Mutational analysis of a minibinder against a YlxP-like protein

The target is a YlxP-like protein from Bacillota, and the chain studied here may be a single domain of it.

Target sequence: MVVGTLIVKLSLGDIFSLKDKRQIVKSVIERTKNRFNVSIAEVDQQDVKRCAVIGIACVSNSSQFVDRQLDLVLDFLEADGRFAIEEICKEIL

The site combines a helical surface, bearing target D67, R68, D71, L74, D75 and E78, with a strand segment running from target A84 to I92. The binder is a helical miniprotein of 92 residues.

Starting design: SSEEVERLKKEALRLLYKLLIAVRGGKPLDKVALEIYQAAGKLKAAGMSQEEVEKLFSELTERVKKTYAGASDEQIAKVKKEAMKAIRKYFS

The predicted pose of the binder on its target:
Amino acid sequence: MVVGTLIVKLSLGDIFSLKDKRQIVKSVIERTKNRFNVSIAEVDQQDVKRCAVIGIACVSNSSQFVDRQLDLVLDFLEADGRFAIEEICKEIL
Amino acid sequence: SSEEVERLKKEALRLLYKLLIAVRGGKPLDKVALEIYQAAGKLKAAGMSQEEVEKLFSELTERVKKTYAGASDEQIAKVKKEAMKAIRKYFS
Repeated sequence: MVVGTLIVKLSLGDIFSLKDKRQIVKSVIERTKNRFNVSIAEVDQQDVKRCAVIGIACVSNSSQFVDRQLDLVLDFLEADGRFAIEEICKEIL
Repeated sequence: SSEEVERLKKEALRLLYKLLIAVRGGKPLDKVALEIYQAAGKLKAAGMSQEEVEKLFSELTERVKKTYAGASDEQIAKVKKEAMKAIRKYFS
């Protein structure tokens, strides 16, 4: 069993309210779950309007598959346009 | 200012992740290279020398290497090479 994880810090800038940030985060989670077979949640800084910390997990029998899937999730997030990926921690366990 | 420099350092790190993702995906690097060129200009305007900008990007590349599982030494070397090329182009 191979487990891959991402922790990503998203920067939303100063122009969004906390309500707007939470709507964006909810959208990101739902879109990612609809596109990829992964577990995803906001895991820290829930009360900070300018950023979001998202945790993602993927399970498979292949480290190559897990590695590629997490890269594809990052590509998907990078293409969103509502935020920039500021920090990444990627692990394959 | 110190706050401006810290914001620009965060942008530089973000651009290096974007470059690594592009390298790993076999994507054209020209857009990210242009963003790094522009970031070098902002760092210079904030008071950094060419040597300081190159050192910053080298240090941040090592941070990217430590935090991104699956990136090969060759891919990290390509990220560093492309970033330095863009920085030197700005300062040339």

The starting design meets this site with K10, R14, Y17, I21 and R24 of helix 1, K27 in the following loop, T67 of helix 3, and the loop residues Y68 and A69. All structures and binding effects described here come from computation rather than measurement. Each trial is compared with the parent sequence, meaning the best design up to that point. Target residues are identified as such, and all others belong to the binder.

Trial 1. I21Y/Y68M is expected to weaken the complex greatly. In the parent, I21 of helix 1 and the loop residue Y68 both rest against target L74, and Y68 also contacts target I88 and K90 and hydrogen-bonds to target D71. The mutant cannot be placed reliably. Methionine lacks the ring and hydroxyl, and tyrosine may crowd position 21, but either could be responsible. The starting design remains the parent.

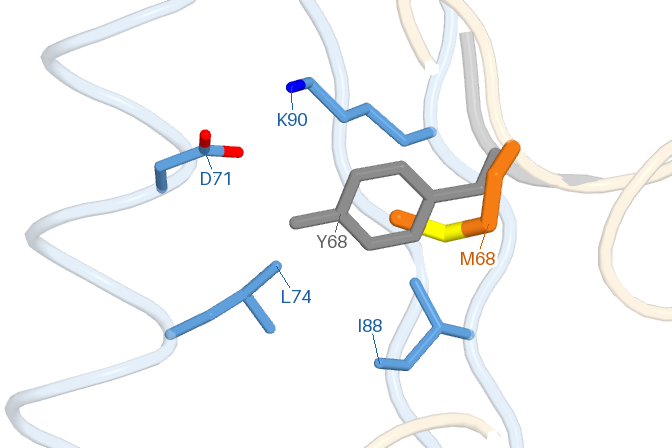
Y68M, laid onto the parent's pose near target D71, L74, I88 and K90, with the old side chain gray, the new one orange and target residues blue. Dashes in these pictures mark polar contacts in a single prediction; a bond that most other predictions lack is treated as absent in the text.

Trial 2. The L13K/A69L mutant should bind far less avidly than the parent sequence. On helix 1, L13 only grazes target E86, whereas K13 forms a salt bridge with target E87. In the loop, L69 keeps the main-chain pairing with target K90 and the contact with target E91, but loses a further backbone hydrogen bond to target K90. The larger side chain may disturb the fit along the strand. Neither mutation is kept.

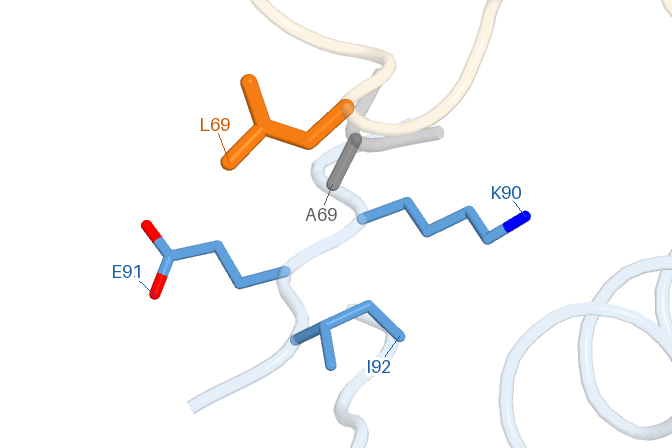
A69L beside target K90, E91 and I92.

Trial 3. The modeled complex suggests that K10R/Y68F loosens binding. K10 of helix 1 lies against target E86, which R10 scarcely reaches. F68 preserves the contacts with target L74, I88 and K90 but has no hydroxyl to offer target D71. Both losses plausibly contribute, and the parent is unchanged.

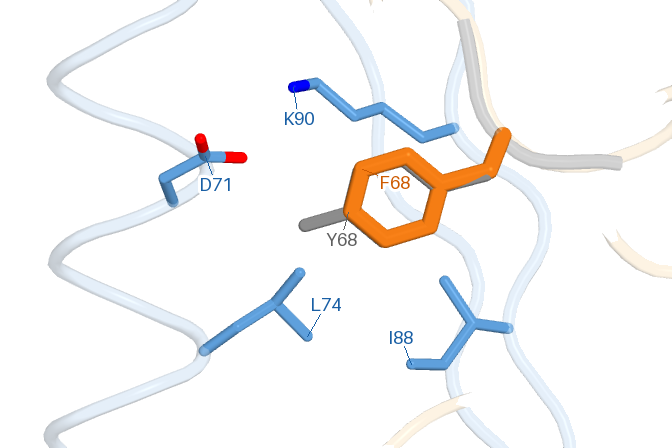
Y68F among target D71, L74, I88 and K90.

Trial 4. R7Q/K18V is expected to strengthen the complex. Both positions are on helix 1, where residue 7 makes no lasting target contact as either arginine or glutamine. K18 only brushes target E78, whereas the compact V18 settles against it. That closer fit is a possible explanation, although an indirect effect of Q7 cannot be excluded. This mutant becomes the parent sequence.

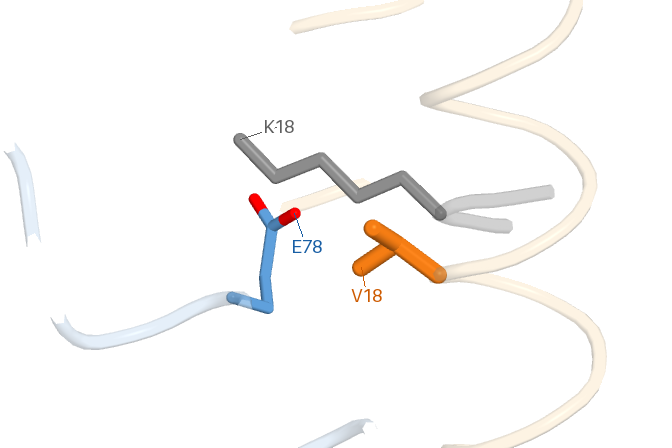
K18V next to target E78.

Trial 5. The R14Q/Y68F mutant should bind much less avidly than its parent. R14 of helix 1 forms a salt bridge with target E78 and contacts target I85. In the mutant the binder adopts another pose: Q14 meets target V38, A57 and V59 and hydrogen-bonds to target S39 and the V59 backbone, while F68 moves to target L93. Removing both the charge and the hydroxyl may leave too little to fix the original orientation. The pair is discarded.

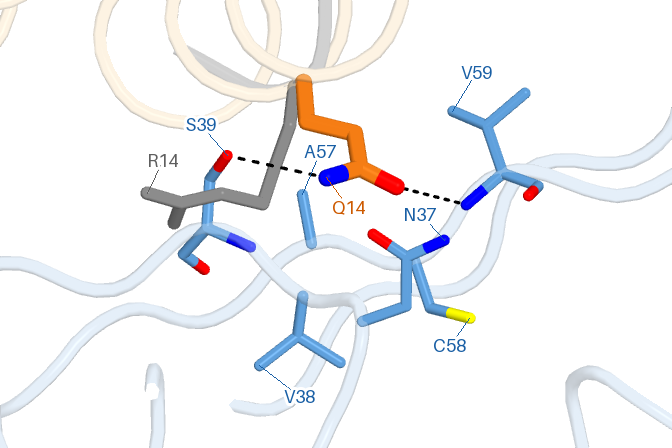
R14Q, with the parent laid onto the mutant's pose, near target V38, S39, A57 and V59.

Trial 6. Modeling suggests that K10A/Y68L loosens binding severely, and it yields no dependable arrangement of the chains. Alanine cannot supply the salt bridge that K10 makes with target E86 in this parent. Leucine is hydrophobic, but offers neither the flat ring of Y68 nor its hydrogen bond to target D71. The parent is retained.

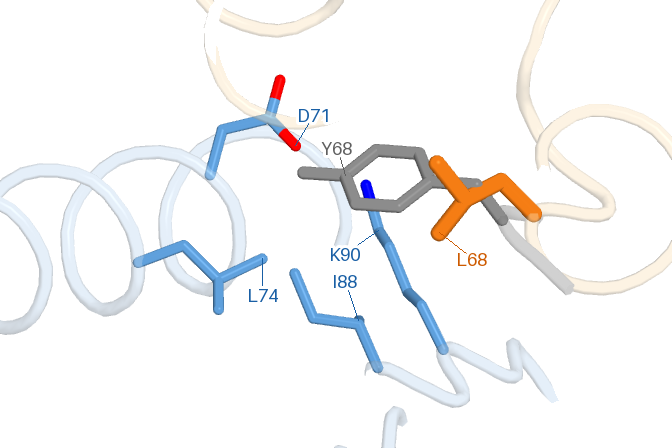
Y68L, laid onto the parent's pose, with target D71, L74, I88 and K90.

Trial 7. Y17L/Y68Q is expected to weaken the complex substantially. Y17 of helix 1 lies against target I88 and hydrogen-bonds to its backbone, while Y68 contacts the same residue from the loop. With both tyrosines replaced, the binder's position becomes uncertain, which suggests that covering target I88 helps to seat it. Neither substitution is adopted.

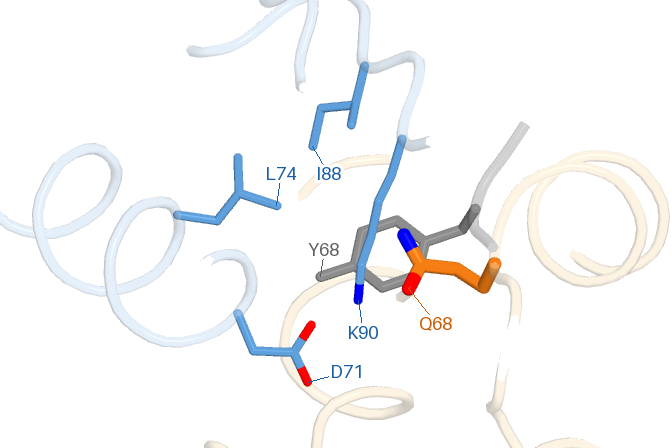
Y68Q, laid onto the parent's pose, with target D71, L74, I88 and K90.

Trial 8. The I21R/K27R mutant should bind far more avidly than the parent sequence. R21 preserves the isoleucine's contact with target L74, extends to target D71 and adds a salt bridge with target D75. Arginine appears well suited here, since its aliphatic stem can cover leucine while its charged tip reaches a carboxylate. In the loop, R27 maintains the lysine's salt bridge with target D75, though it approaches the like charge of target R68. R14 meanwhile exchanges packing against target I85 for packing against target E78. Both mutations are carried forward, giving a parent with Q7, V18, R21 and R27.

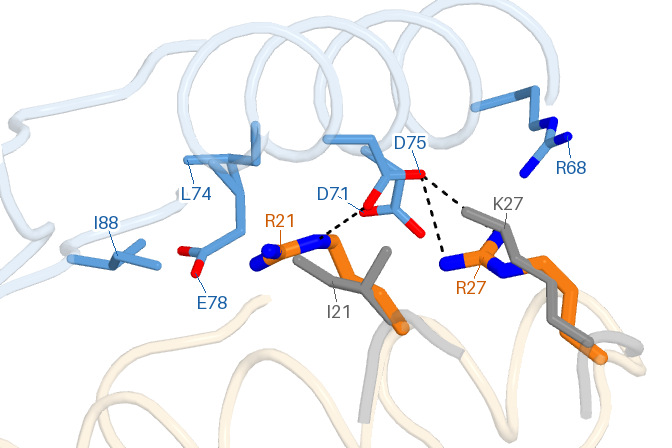
I21R/K27R with target R68, D71, L74, D75 and E78.

Trial 9. The model indicates that R21E/R24A loosens binding drastically, leaving no well-defined complex. In the parent, R21 pairs with target D75, and R24, a turn further along helix 1, pairs with target D67 and D71 despite the nearby target K90. The mutations remove both positive charges and add a negative one, which probably sets up repulsion from the acidic helix. The parent stands.

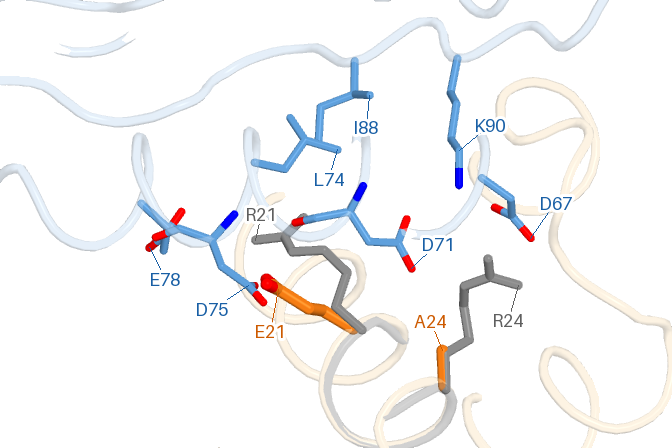
R21E/R24A, laid onto the parent's pose, facing target D67, D71, D75 and K90.

Trial 10. R14Y/G70H is expected to weaken the complex considerably. Y14 replaces the salt bridge to target E78 with a hydrogen bond and contacts target I85. The loop residue G70 hardly meets target D67, whereas H70 lies against target D67 and I92. R21 gains a salt bridge with target E78, but K10 and V18 lose their packing and A69 loses a backbone hydrogen bond to target K90. The new contacts seem to displace more useful ones, and the pair is not kept.

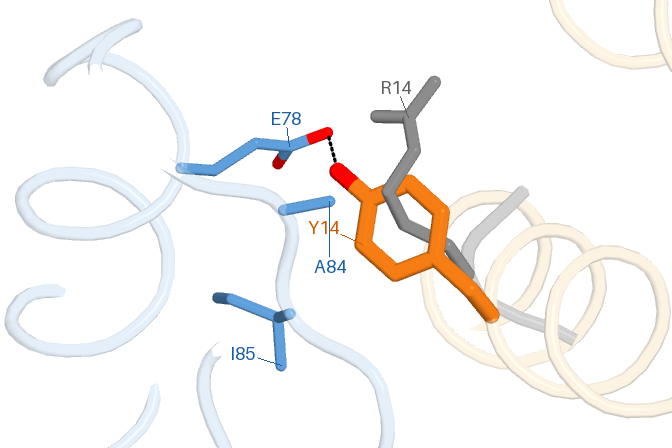
R14Y near target E78, A84 and I85.

Trial 11. The K10E/R27L mutant should bind far less avidly than its parent. E10 turns the salt bridge with target E86 into an encounter between like charges, and L27 gives up target D75 without finding another steady partner. R14 and V18 also lose their packing against target E78, as does R21 against target D71. Poorer charge matching at both ends of helix 1 is the likely cause. The parent is unchanged.

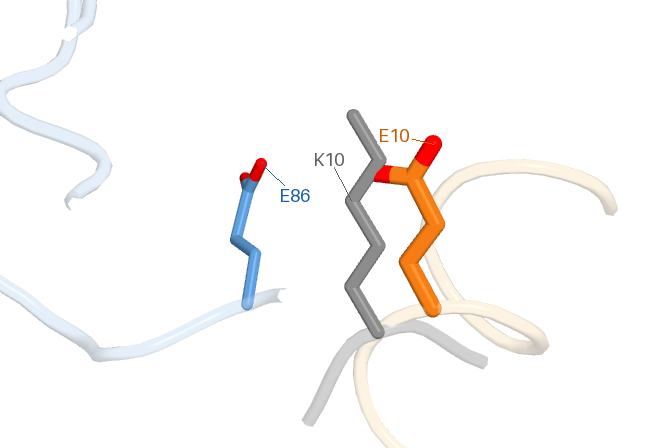
K10E opposite target E86.

Trial 12. The modeled complex suggests that R21I/T67K loosens binding sharply. The restored isoleucine still touches target L74 but loses target D71 and D75, and R14 no longer lies against target E78. On helix 3, K67 keeps the threonine's main-chain hydrogen bond with target K90. The result supports a role for R21 in the earlier predicted gain, although T67K may carry its own cost. Neither mutation is retained.

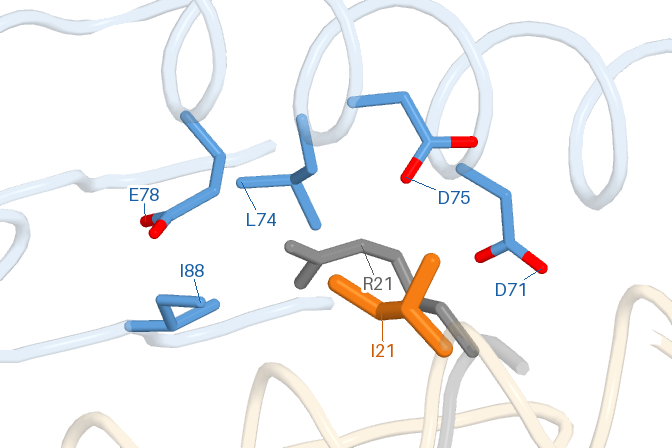
R21I with target D71, L74, D75 and E78.

Trial 13. Y17E/T67R is expected to weaken the complex greatly, and the mutant has no reliable placement. Glutamate removes the ring that covers target I88 and brings a negative charge to an already acidic site. Because T67 binds target K90 through its backbone, the parent's contacts say little about the effect of arginine there. The parent is kept.

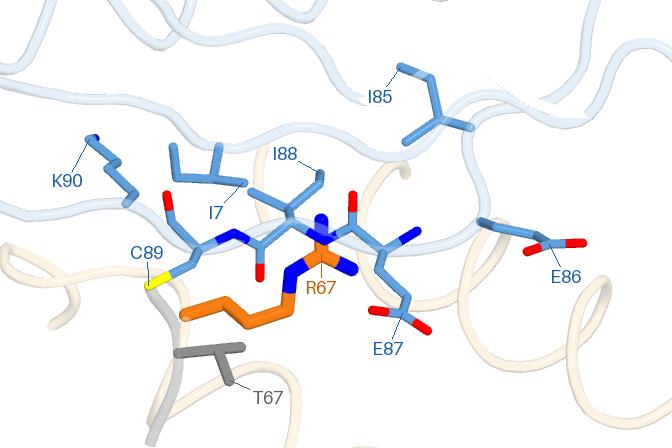
T67R, laid onto the parent's pose, alongside target E87, I88, C89 and K90.

Trial 14. The Y17W/V18N mutant should bind much less avidly than the parent sequence. W17 still covers target I88 but loses the hydrogen bond to its backbone, and N18 hydrogen-bonds to target E78 in place of the valine's packing. K10, R14 and R21 lose packing against target E86, E78 and D71, respectively, suggesting that helix 1 sits less snugly. The pair is discarded.

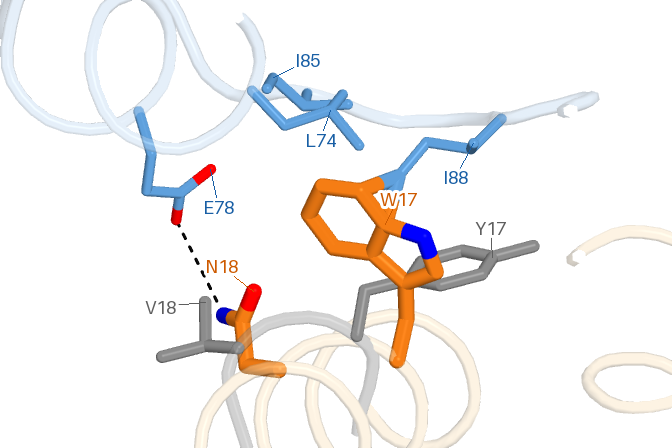
Y17W/V18N with target L74, E78, I85 and I88.

Trial 15. Modeling suggests that R21G/A69L loosens binding severely, with no trustworthy pose remaining. Glycine removes the side chain that spans target D71, L74 and D75, and may destabilize helix 1. L69 again adds bulk where alanine meets target K90 and E91. Since a pose survives with L69 in trial 2, the loss of R21 probably contributes. The parent stays the same.

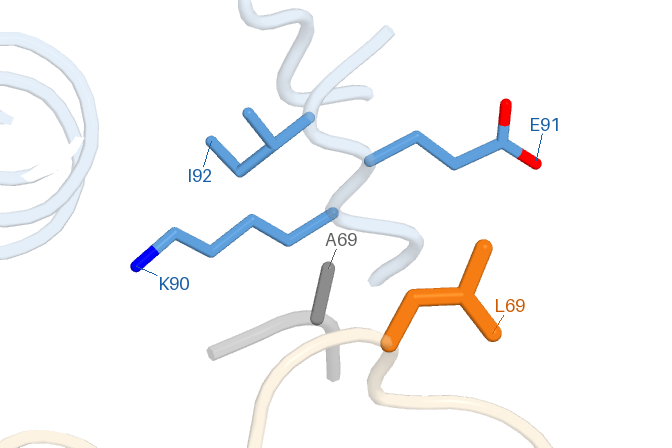
A69L near target K90, E91 and I92.

Trial 16. R14F/R21L is expected to weaken the complex substantially, and the binder's location is unresolved. Leucine could in principle cover target L74, but neither new side chain can replace the arginine salt bridges to target E78 and D75. Hydrophobic bulk thus seems a poor substitute for charge along this helix. Neither mutation is adopted.

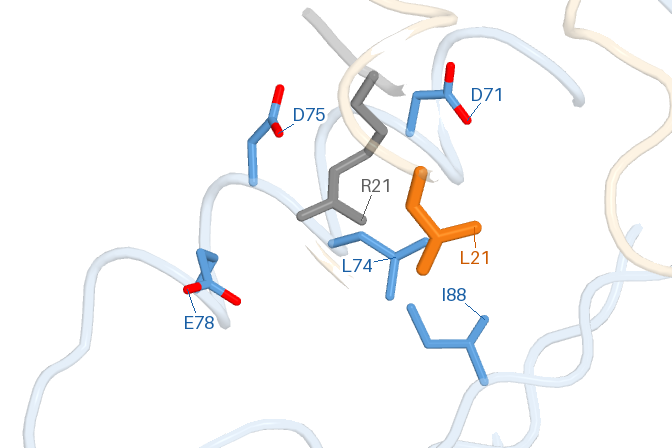
R21L, laid onto the parent's pose, with target D71, L74, D75 and E78.

Trial 17. The R24V/G70S mutant should bind far less avidly than its parent, and it cannot be positioned with confidence. Valine is too short and nonpolar to replace the salt bridges from R24 to target D67 and D71. G70 has little contact to lose, though serine may restrict a loop conformation that glycine permits. The parent is retained.

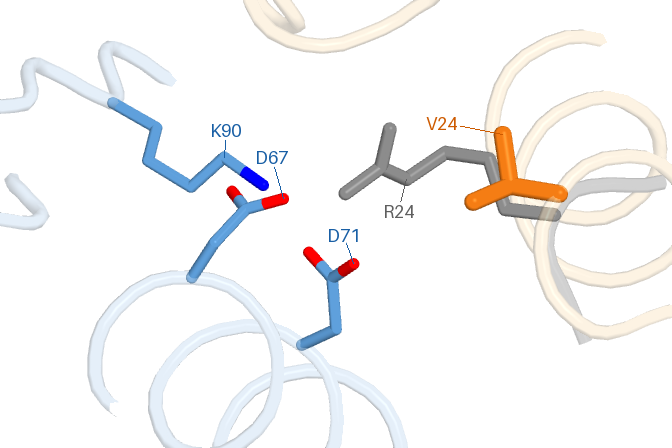
R24V facing target D67, D71 and K90.

Trial 18. The model indicates that Y17W/R21E loosens binding drastically and gives no settled pose. Tryptophan lacks the hydroxyl of Y17 beside target I88, and glutamate puts a negative charge where R21 meets target D71 and D75. W17 is compatible with a defined pose in trial 14, so the charge reversal is the likelier reason for losing it here. The pair is not carried forward.

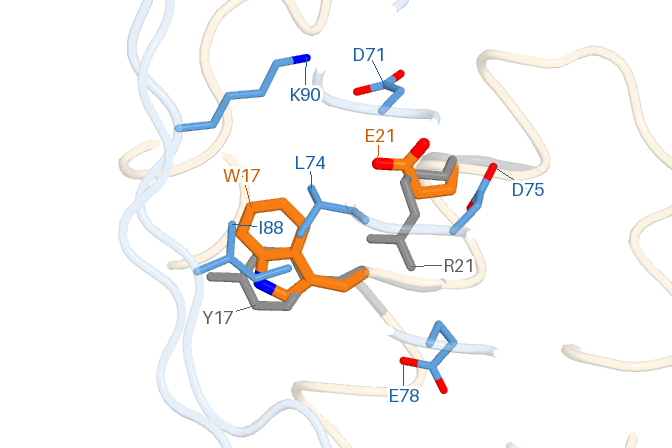
Y17W/R21E, laid onto the parent's pose, with target D71, L74, D75 and I88.

Trial 19. L13R/R14F is expected to weaken the complex greatly. Unlike the marginal L13, R13 hydrogen-bonds to the backbone of target E86 and forms a salt bridge with target E87. F14 lies against target E78 and I85 but cannot pair with the carboxylate. R21 picks up a salt bridge with target E78 while losing its packing against target D71. As in trial 2, a new charge pair at position 13 accompanies a poorer prediction, though the contacts do not establish which mutation is responsible. The parent is unchanged.

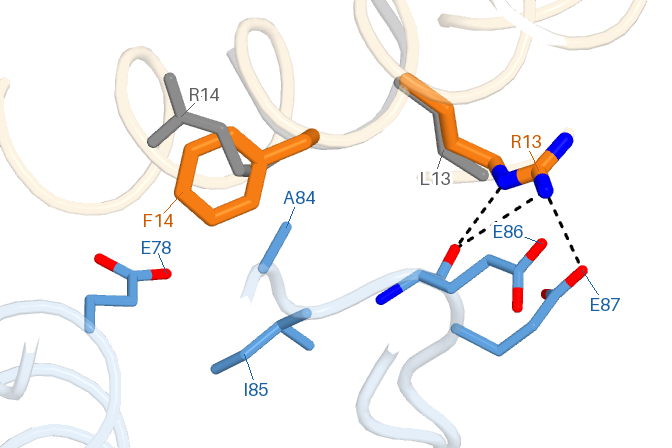
L13R/R14F with target E78, I85, E86 and E87.

The best design overall is that of trial 8, which carries R7Q/K18V/I21R/K27R. It has a confidently modeled interface and is predicted to bind far more strongly than the starting design.

Final design: SSEEVEQLKKEALRLLYVLLRAVRGGRPLDKVALEIYQAAGKLKAAGMSQEEVEKLFSELTERVKKTYAGASDEQIAKVKKEAMKAIRKYFS

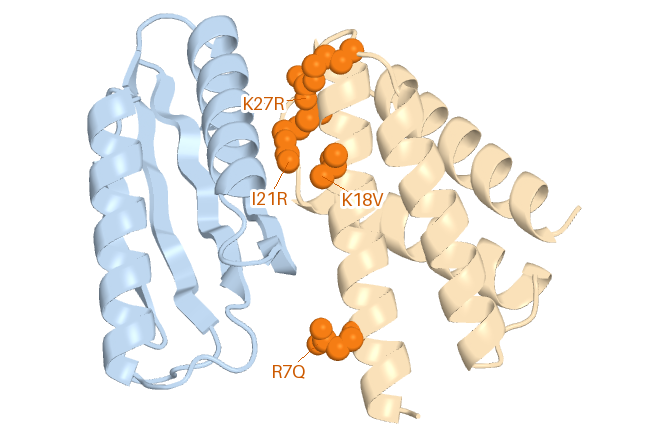
The final complex, with the target pale blue, the binder pale orange and side chains that differ from the start shown as orange spheres.

The predictions favor a binder that presents long, positively charged side chains to this target's acidic residues. K10 pairs with target E86, R14 with target E78, R21 and R27 with target D75, R24 with target D67 and D71, and R63 of helix 3 with target E87. Arginine is particularly apt at position 21, where it also covers target L74, while a compact valine at position 18 fits against target E78.

The models also favor tyrosine at positions 17 and 68. Both rings lie against target I88, with Y17 hydrogen-bonding to its backbone and Y68 to target D71. The main chain of T67 and A69 pairs with the strand at target K90, and the predictions favor leaving these residues and G70 small.

The changes to avoid are acidic residues at positions 10, 17 and 21, loss of charge at 14, 21, 24 or 27, replacement of either tyrosine, and added bulk around the strand pairing. Extra salt bridges from position 13 bring no predicted gain in the combinations tried. Because every trial combines two mutations, these preferences are inferred from patterns across trials, and the effect of any one substitution remains uncertain.